The target was a bacterial sensory transduction regulator from Cyanophyceae.

Target sequence: MATVQNFDRSVIESYLTNRGLRFQRDDDGDFVVQFPYQEELGCEVILVFCAEGPQEDVYSVRLISNKRIPKEEWERVMSLCNDWNKEKRFPKAFLDIRITAEETLAIIVLEQHLHLKPGVHQDLFDDWTDIMVSGGFQFWMWVHKQHGL

Starting antibody Fv, with heavy (HC) and light (LC) chains each numbered sequentially: VH: EVQLQESGPSLVKPSQTLSLTCSVTGDSITRGVWSWIRKFPGNKLEYMGYIYSDGDTFYHPSLKSRISITRDTSKNQYYLQLNSVTTEDTATYYCASDGTLVWGAGTTVTVSS VL: DIVLTQSPATLSVTPGDSVSLSCRASQSAVIFLHWYQQKSHESPRLLIKYVSTLDSGIPSRFSGSGSGTDFTLSINSVETEDFGMYFCQQGYHQPSTFGGGTKLEIK

Computed backbone of the complex, before any changes:
């Protein structure tokens, strides 16, 4: 039986290692899992697992794609994300538009946060994470197969 | 279209090393994930291990002490080596692409004296 | 390792019947659940990938559904060519694992 434990990056690492997922750590200490191009998704996918906040007690799961959204599609994609968020409880989907002097980058982000200041059972953590990850992949299957993205 | 073909001996003696080659056409083994799978008599299937695009490997824990998966990118081939075989290693061996879920035709290997 | 439990072990049907085959995972397979058909002396043939997507060239009488830990392969109006073994496979947890199979046989 799992016991309540303090949330920290070791809880994330336990999820990943128990599933045998190959991961890397980035400069911020976040866990990064890469999935190569999947025909059913129409893109490559990166999962990012984070401990955030001033006390690092907010768990975040983020699913990001290598697909860049051209400006003529922004309004349509924002509408699709809104439809998703209306119909699904999680994860949230949005178009993240970043404008710099050199370029404009627009990508779809699927993410969810869980506040774990009180601690967490590993089984609860694993189940919640599986659900968020599954939802993120289902979003991409849906938009790719049914909406041509 | 990716295609995979296994080659190697059909008979290996106990305690010897089983060596198989997977020849890949239609895609580069430097992309994606490439695996060895075996099917035992009685239809049980087992993933034996993987080789990733960067050459890193993963081995099933039960085989970890005896298995080696390697590759030759210039020939677009990857290899299975299974040491110290016993009759329990008798199986049909397949190579497969995990990204496209394509399998080779399989090669039956019998371990007996 | 993640155990995939397929039921029933054997399913005897008459051509024209519609059937459902179950695959249950001991932990979530996320969306990485695939179905294969295997006939005697042949390589496994991919039918359904990622829970519900038919592979190229697979008849529309096959369909897949489910999520998380519970998955179903359905065959609407079984044809004589459909008899054989059916396996599910999960690809999220390493090592990837297969179910024990369901034999679809003629009644």

All structures and effects on binding described here were computed, so they are plausible estimates rather than measurements.

## Mutant 1: LC 30, 50 and 92

LC V30->L, Y50->M and Y92->I together sharply decreased predicted affinity relative to the starting design. In that design, LC V30 lay against target helix residues V133 and S134. LC Y50 hydrogen-bonded to target Q38, while LC Y92 bonded to target Y15 and covered the hydrophobic L21, F35 and V133. The mutant could not be placed reliably on the target. Removing both tyrosines was a plausible cause, although no substitution was isolated.

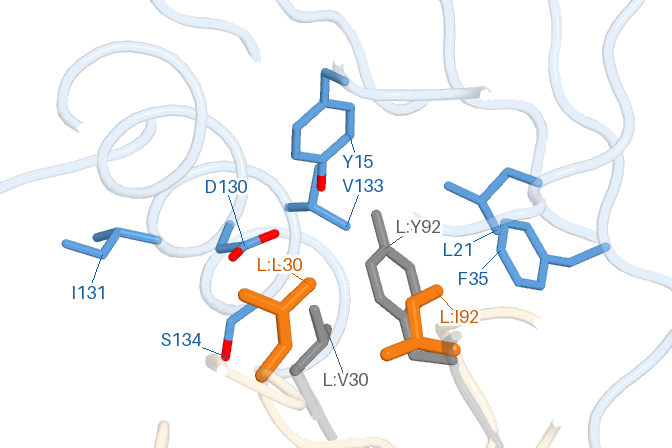
LC Y92->I and V30->L overlaid on the earlier pose near target Y15, L21, F35, V133 and S134, with old side chains gray, new ones orange and target residues blue. Throughout, dashed lines are the polar contacts of just the one model drawn; a bond that most other predictions lack is treated as absent in the text.

## Mutant 2: HC 99

HC G99->S left predicted affinity essentially unchanged. The CDR-H3 glycine had no consistent contact, and serine only grazed target Y37 and Q38. HC Y52 gained a hydrogen bond to the backbone of target Q34 and contact with P36, without evident benefit. The starting design remained the incumbent.

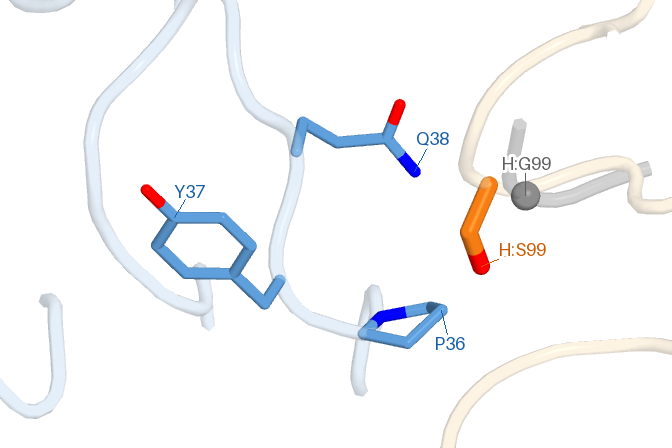
HC G99->S beside target P36, Y37 and Q38.

## Mutant 3: LC 27

LC Q27->E produced a large predicted loss and was dropped. The CDR-L1 glutamine had hydrogen-bonded to target R19. Glutamate might seem a natural partner for arginine, yet the mutant had no dependable binding pose. The contacts did not explain this result.

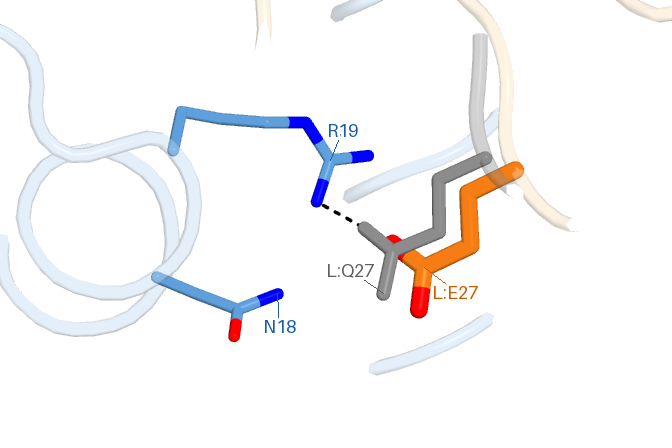
LC Q27->E near target N18 and R19.

## Mutant 4: HC 53

With HC S53->Y, predicted affinity increased, and the mutant became the incumbent. The small CDR-H2 serine had made no stable contact. Tyrosine hydrogen-bonded to target R22 and Q34 and rested against P36. Its length probably let it span a gap, offering a ring to the proline and a hydroxyl to the polar side chains.

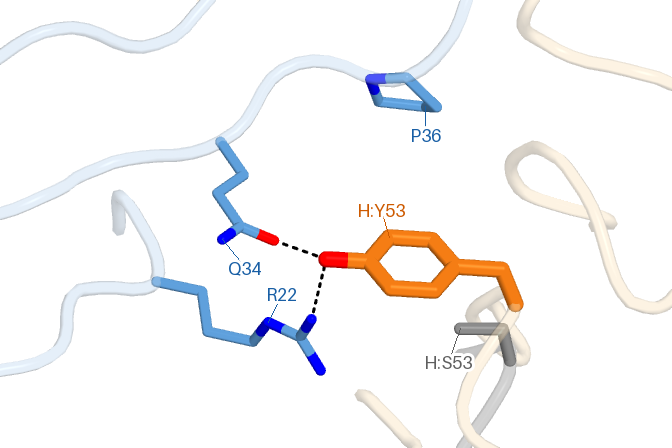
HC S53->Y with target R22, Q34 and P36.

## Mutant 5: LC 92

LC Y92->W ranked lower than the incumbent and was not kept. In CDR-L3, tryptophan still covered target L21, F35 and V133 and also reached F137, but it lacked the tyrosine's hydrogen bond to Y15 and contact with R19. Across the interface, HC Y53 lost its bonds to target R22 and Q34. In this background, the larger ring may have shifted the fit at the expense of polar contacts.

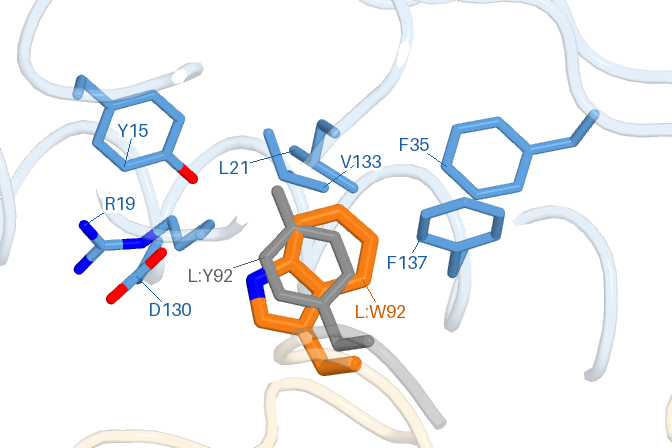
LC Y92->W among target Y15, R19, L21, F35, V133 and F137.

## Mutant 6: HC 56 and 99, LC 53

Combining HC D56->Y, HC G99->S and LC T53->N gave a predicted gain, and all three were carried forward. HC 56 exchanged a salt bridge with target R22 for packing against it, a common arrangement between aromatic rings and arginine. Where glycine had only skimmed the target loop, HC S99 lay against Y37, hydrogen-bonded to its backbone and formed a backbone-to-backbone bond with E39. LC N53 engaged target E40 much as threonine had.

HC Y52 and T100 also picked up contacts with target P36 and E39, respectively, while HC Y53 lost its bond to target R22. A closer fit along the loop may have driven the gain, but serine alone had been neutral in mutant 2, and no single substitution could be credited.

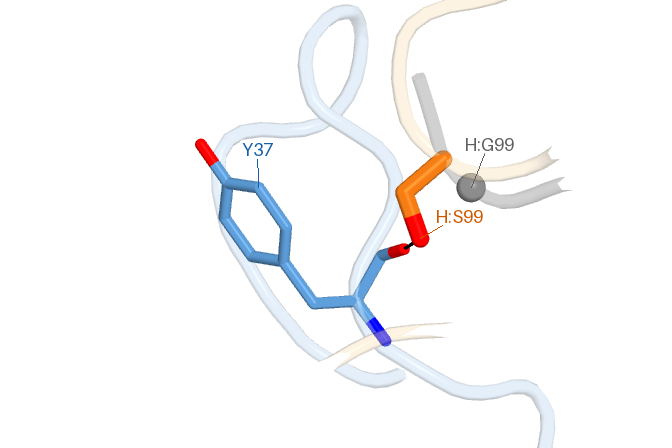
HC G99->S beside target Y37.

## Mutant 7: HC 54

Predicted affinity was far lower after HC D54->S, so the incumbent stayed. Aspartate had formed a salt bridge with target R22, whereas serine made no lasting contact. Packing also disappeared between HC Y52 and target R22, and between HC S99 and target Y37. With HC D56 already replaced, D54 was probably the arginine's essential remaining charge partner.

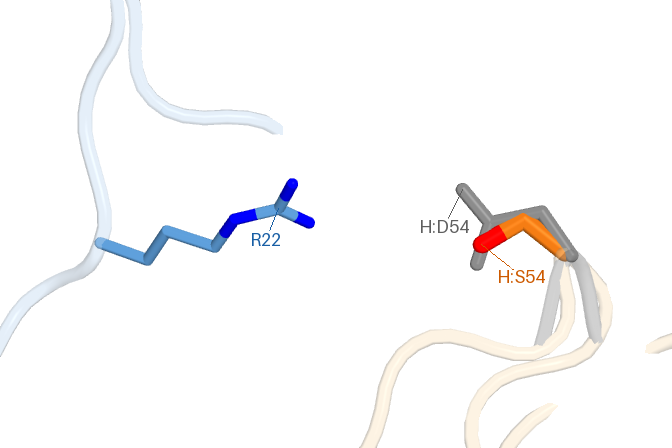
HC D54->S near target R22.

## Mutant 8: HC 33, LC 92 and 96

The mutant carrying HC V33->A, LC Y92->W and LC S96->A ranked higher and became the incumbent. Shortening HC 33 left only a faint contact with target P36, and LC 96 had no regular target contact as either residue. LC W92 gave up the hydrogen bond to target Y15 but packed against it, along with R19, L21, F35 and V133. CDR-L1 contacts shifted along the target helix: LC V30 moved from V133 to D130, LC I31 reached S134 and LC F32 reached V133.

The same tryptophan had been unfavorable in mutant 5. The two alanines, or the substitutions inherited from mutant 6, may have helped accommodate it, but their contributions were not separated.

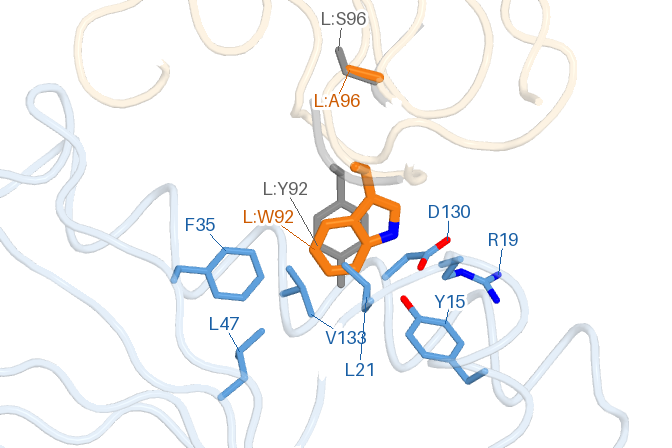
LC Y92->W and S96->A with target Y15, R19, L21, F35 and V133.

## Mutant 9: HC 99, LC 30 and 50

HC S99->N, LC V30->I and LC Y50->F decreased predicted affinity and were discarded. HC N99 lost the serine's bonds to the backbone of target Y37 and E39 and merely brushed Q38, perhaps because it was too large to sit close to the loop. LC I30 kept target D130 but lost S134. LC F50 still touched target Q38, E40 and M141, though without the hydrogen bond to Q38. Any of these changes could have contributed.

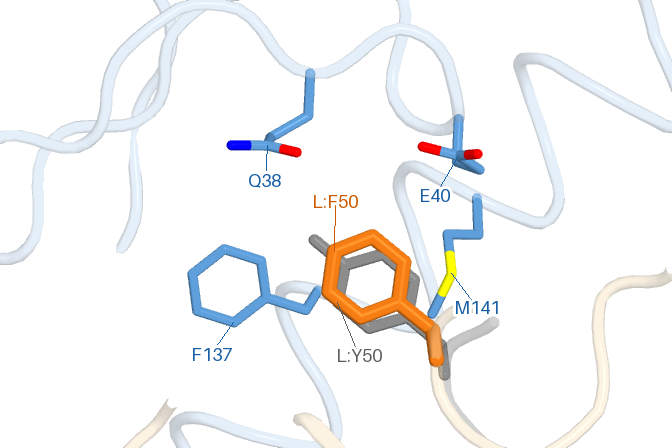
LC Y50->F near target Q38, E40, F137 and M141.

## Mutant 10: HC 99, LC 49 and 92

A large predicted loss followed HC S99->N, LC K49->H and LC W92->E, and none was retained. No trustworthy pose emerged, leaving only the old contacts as a guide. The framework residue LC K49 had formed a salt bridge with target E40, which a mostly neutral histidine would struggle to replace. Glutamate at LC 92 would put a charge against the hydrophobic target L21, F35 and V133. Asparagine at HC 99 may again have disrupted the backbone bonds.

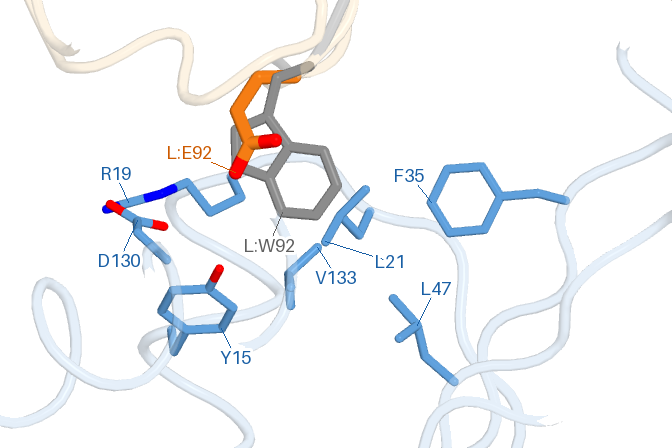
LC W92->E with target Y15, R19, L21, F35 and V133.

## Mutant 11: HC 56

HC Y56->N ranked far lower than the incumbent. Tyrosine had lain against target R22, which asparagine scarcely reached. The salt bridge from HC D54 to that arginine also vanished, as did the bond from HC S99 to target Y37. Asparagine offered neither the tyrosine's broad face nor the original aspartate's charge, so it probably did little to hold R22 in place.

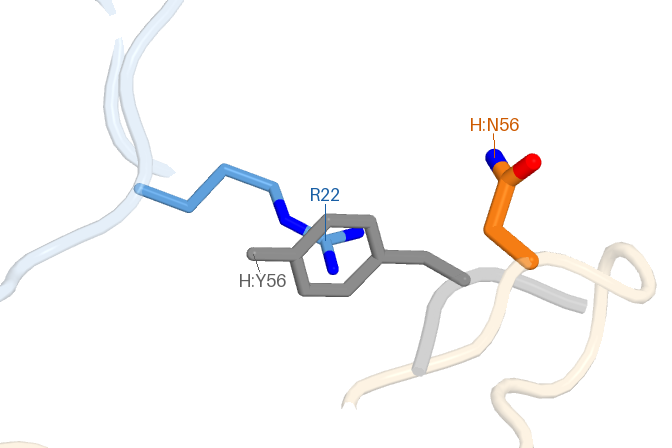
HC Y56->N beside target R22.

## Mutant 12: LC 50

On its own, LC Y50->F lowered predicted affinity, and tyrosine was kept. Phenylalanine preserved the CDR-L2 packing against target E40 and M141 but could not hydrogen-bond to Q38. Other contacts shifted: LC I31 gained target F137 and M141, for example, while LC W92 lost target Y15. Since only a hydroxyl had been removed, its bond to Q38 was the likeliest source of the tyrosine's advantage.

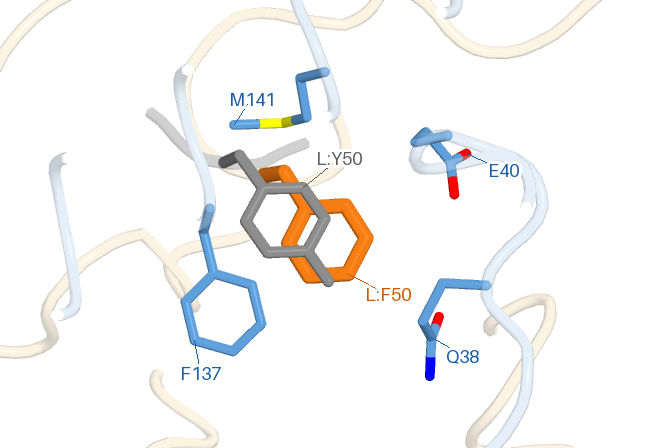
LC Y50->F with target Q38, E40, F137 and M141.

## Mutant 13: HC 53 and 56, LC 32

Predicted affinity decreased steeply with HC Y53->F, HC Y56->V and LC F32->H, leaving the incumbent in place. HC F53 touched target P36 and E44 but lacked the hydroxyl that had bonded to Q34. HC V56 hardly met target R22, and LC H32 kept target F137 while losing V133. As in mutant 11, the HC D54 salt bridge and the HC S99 bond to target Y37 both disappeared. That repetition suggested a supporting role for HC Y56, although the other substitutions may have added to the loss.

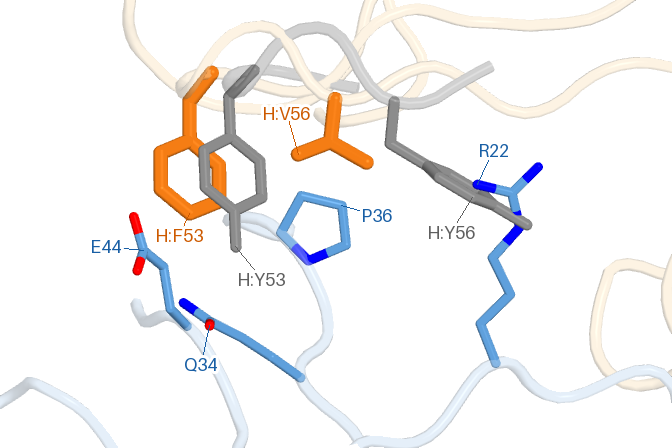
HC Y53->F and Y56->V near target R22, Q34, P36 and E44.

## Mutant 14: LC 50

LC Y50->W brought a predicted loss. Tryptophan covered more of the target, touching Q38, E40, L41, F137 and M141, but did not reproduce the tyrosine's hydrogen bond to Q38. LC K49 bonded to that glutamine instead, while HC R31, Y53 and S99 lost contacts with target P36 or Y37. As with phenylalanine, packing apparently could not replace a well-placed hydroxyl.

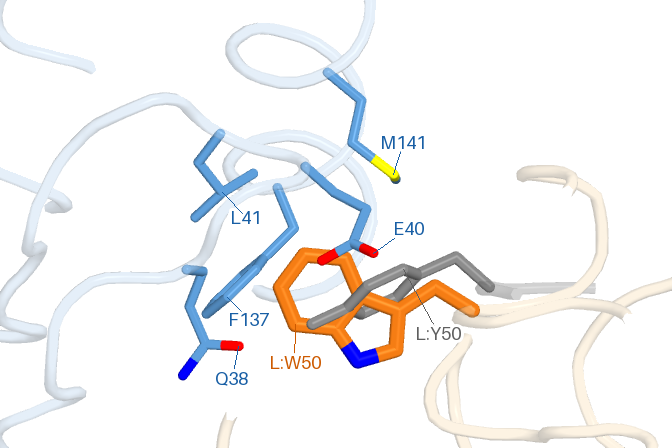
LC Y50->W among target Q38, E40, L41, F137 and M141.

## The resulting design

Mutant 8 was the best design overall, with far higher predicted affinity than the start and a confidently modelled interface. It carried HC V33->A, S53->Y, D56->Y and G99->S, together with LC T53->N, Y92->W and S96->A.

Final sequence: VH: EVQLQESGPSLVKPSQTLSLTCSVTGDSITRGAWSWIRKFPGNKLEYMGYIYYDGYTFYHPSLKSRISITRDTSKNQYYLQLNSVTTEDTATYYCASDSTLVWGAGTTVTVSS VL: DIVLTQSPATLSVTPGDSVSLSCRASQSAVIFLHWYQQKSHESPRLLIKYVSNLDSGIPSRFSGSGSGTDFTLSINSVETEDFGMYFCQQGWHQPATFGGGTKLEIK

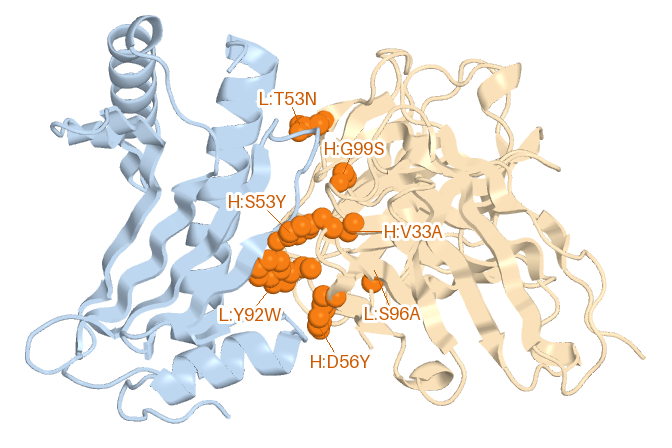
The final complex, with the target pale blue, the binder pale orange and side chains that differ from the start shown as orange spheres.

## What the predictions favored

Around target R22, the predictions favored an acid at HC 54 alongside a tyrosine at HC 56. Replacing either with a small neutral residue caused a large predicted loss. Along target Q34 to E40, they favored tyrosines at HC 53 and LC 50, each combining ring packing with a hydrogen bond, and each supported by single substitutions. The best design also placed a small serine at HC 99 against the loop backbone and LC K49 against target E40, though the case for these rested on combined substitutions.

The hydrophobic patch of target L21, F35 and V133 suited a large aromatic at LC 92, with the choice between tyrosine and tryptophan apparently depending on the surrounding sequence. The predictions argued against glutamate at LC 27 and against phenylalanine or tryptophan at LC 50. Less directly, they also disfavored asparagine at HC 99 and a charged or smaller aliphatic side chain at LC 92.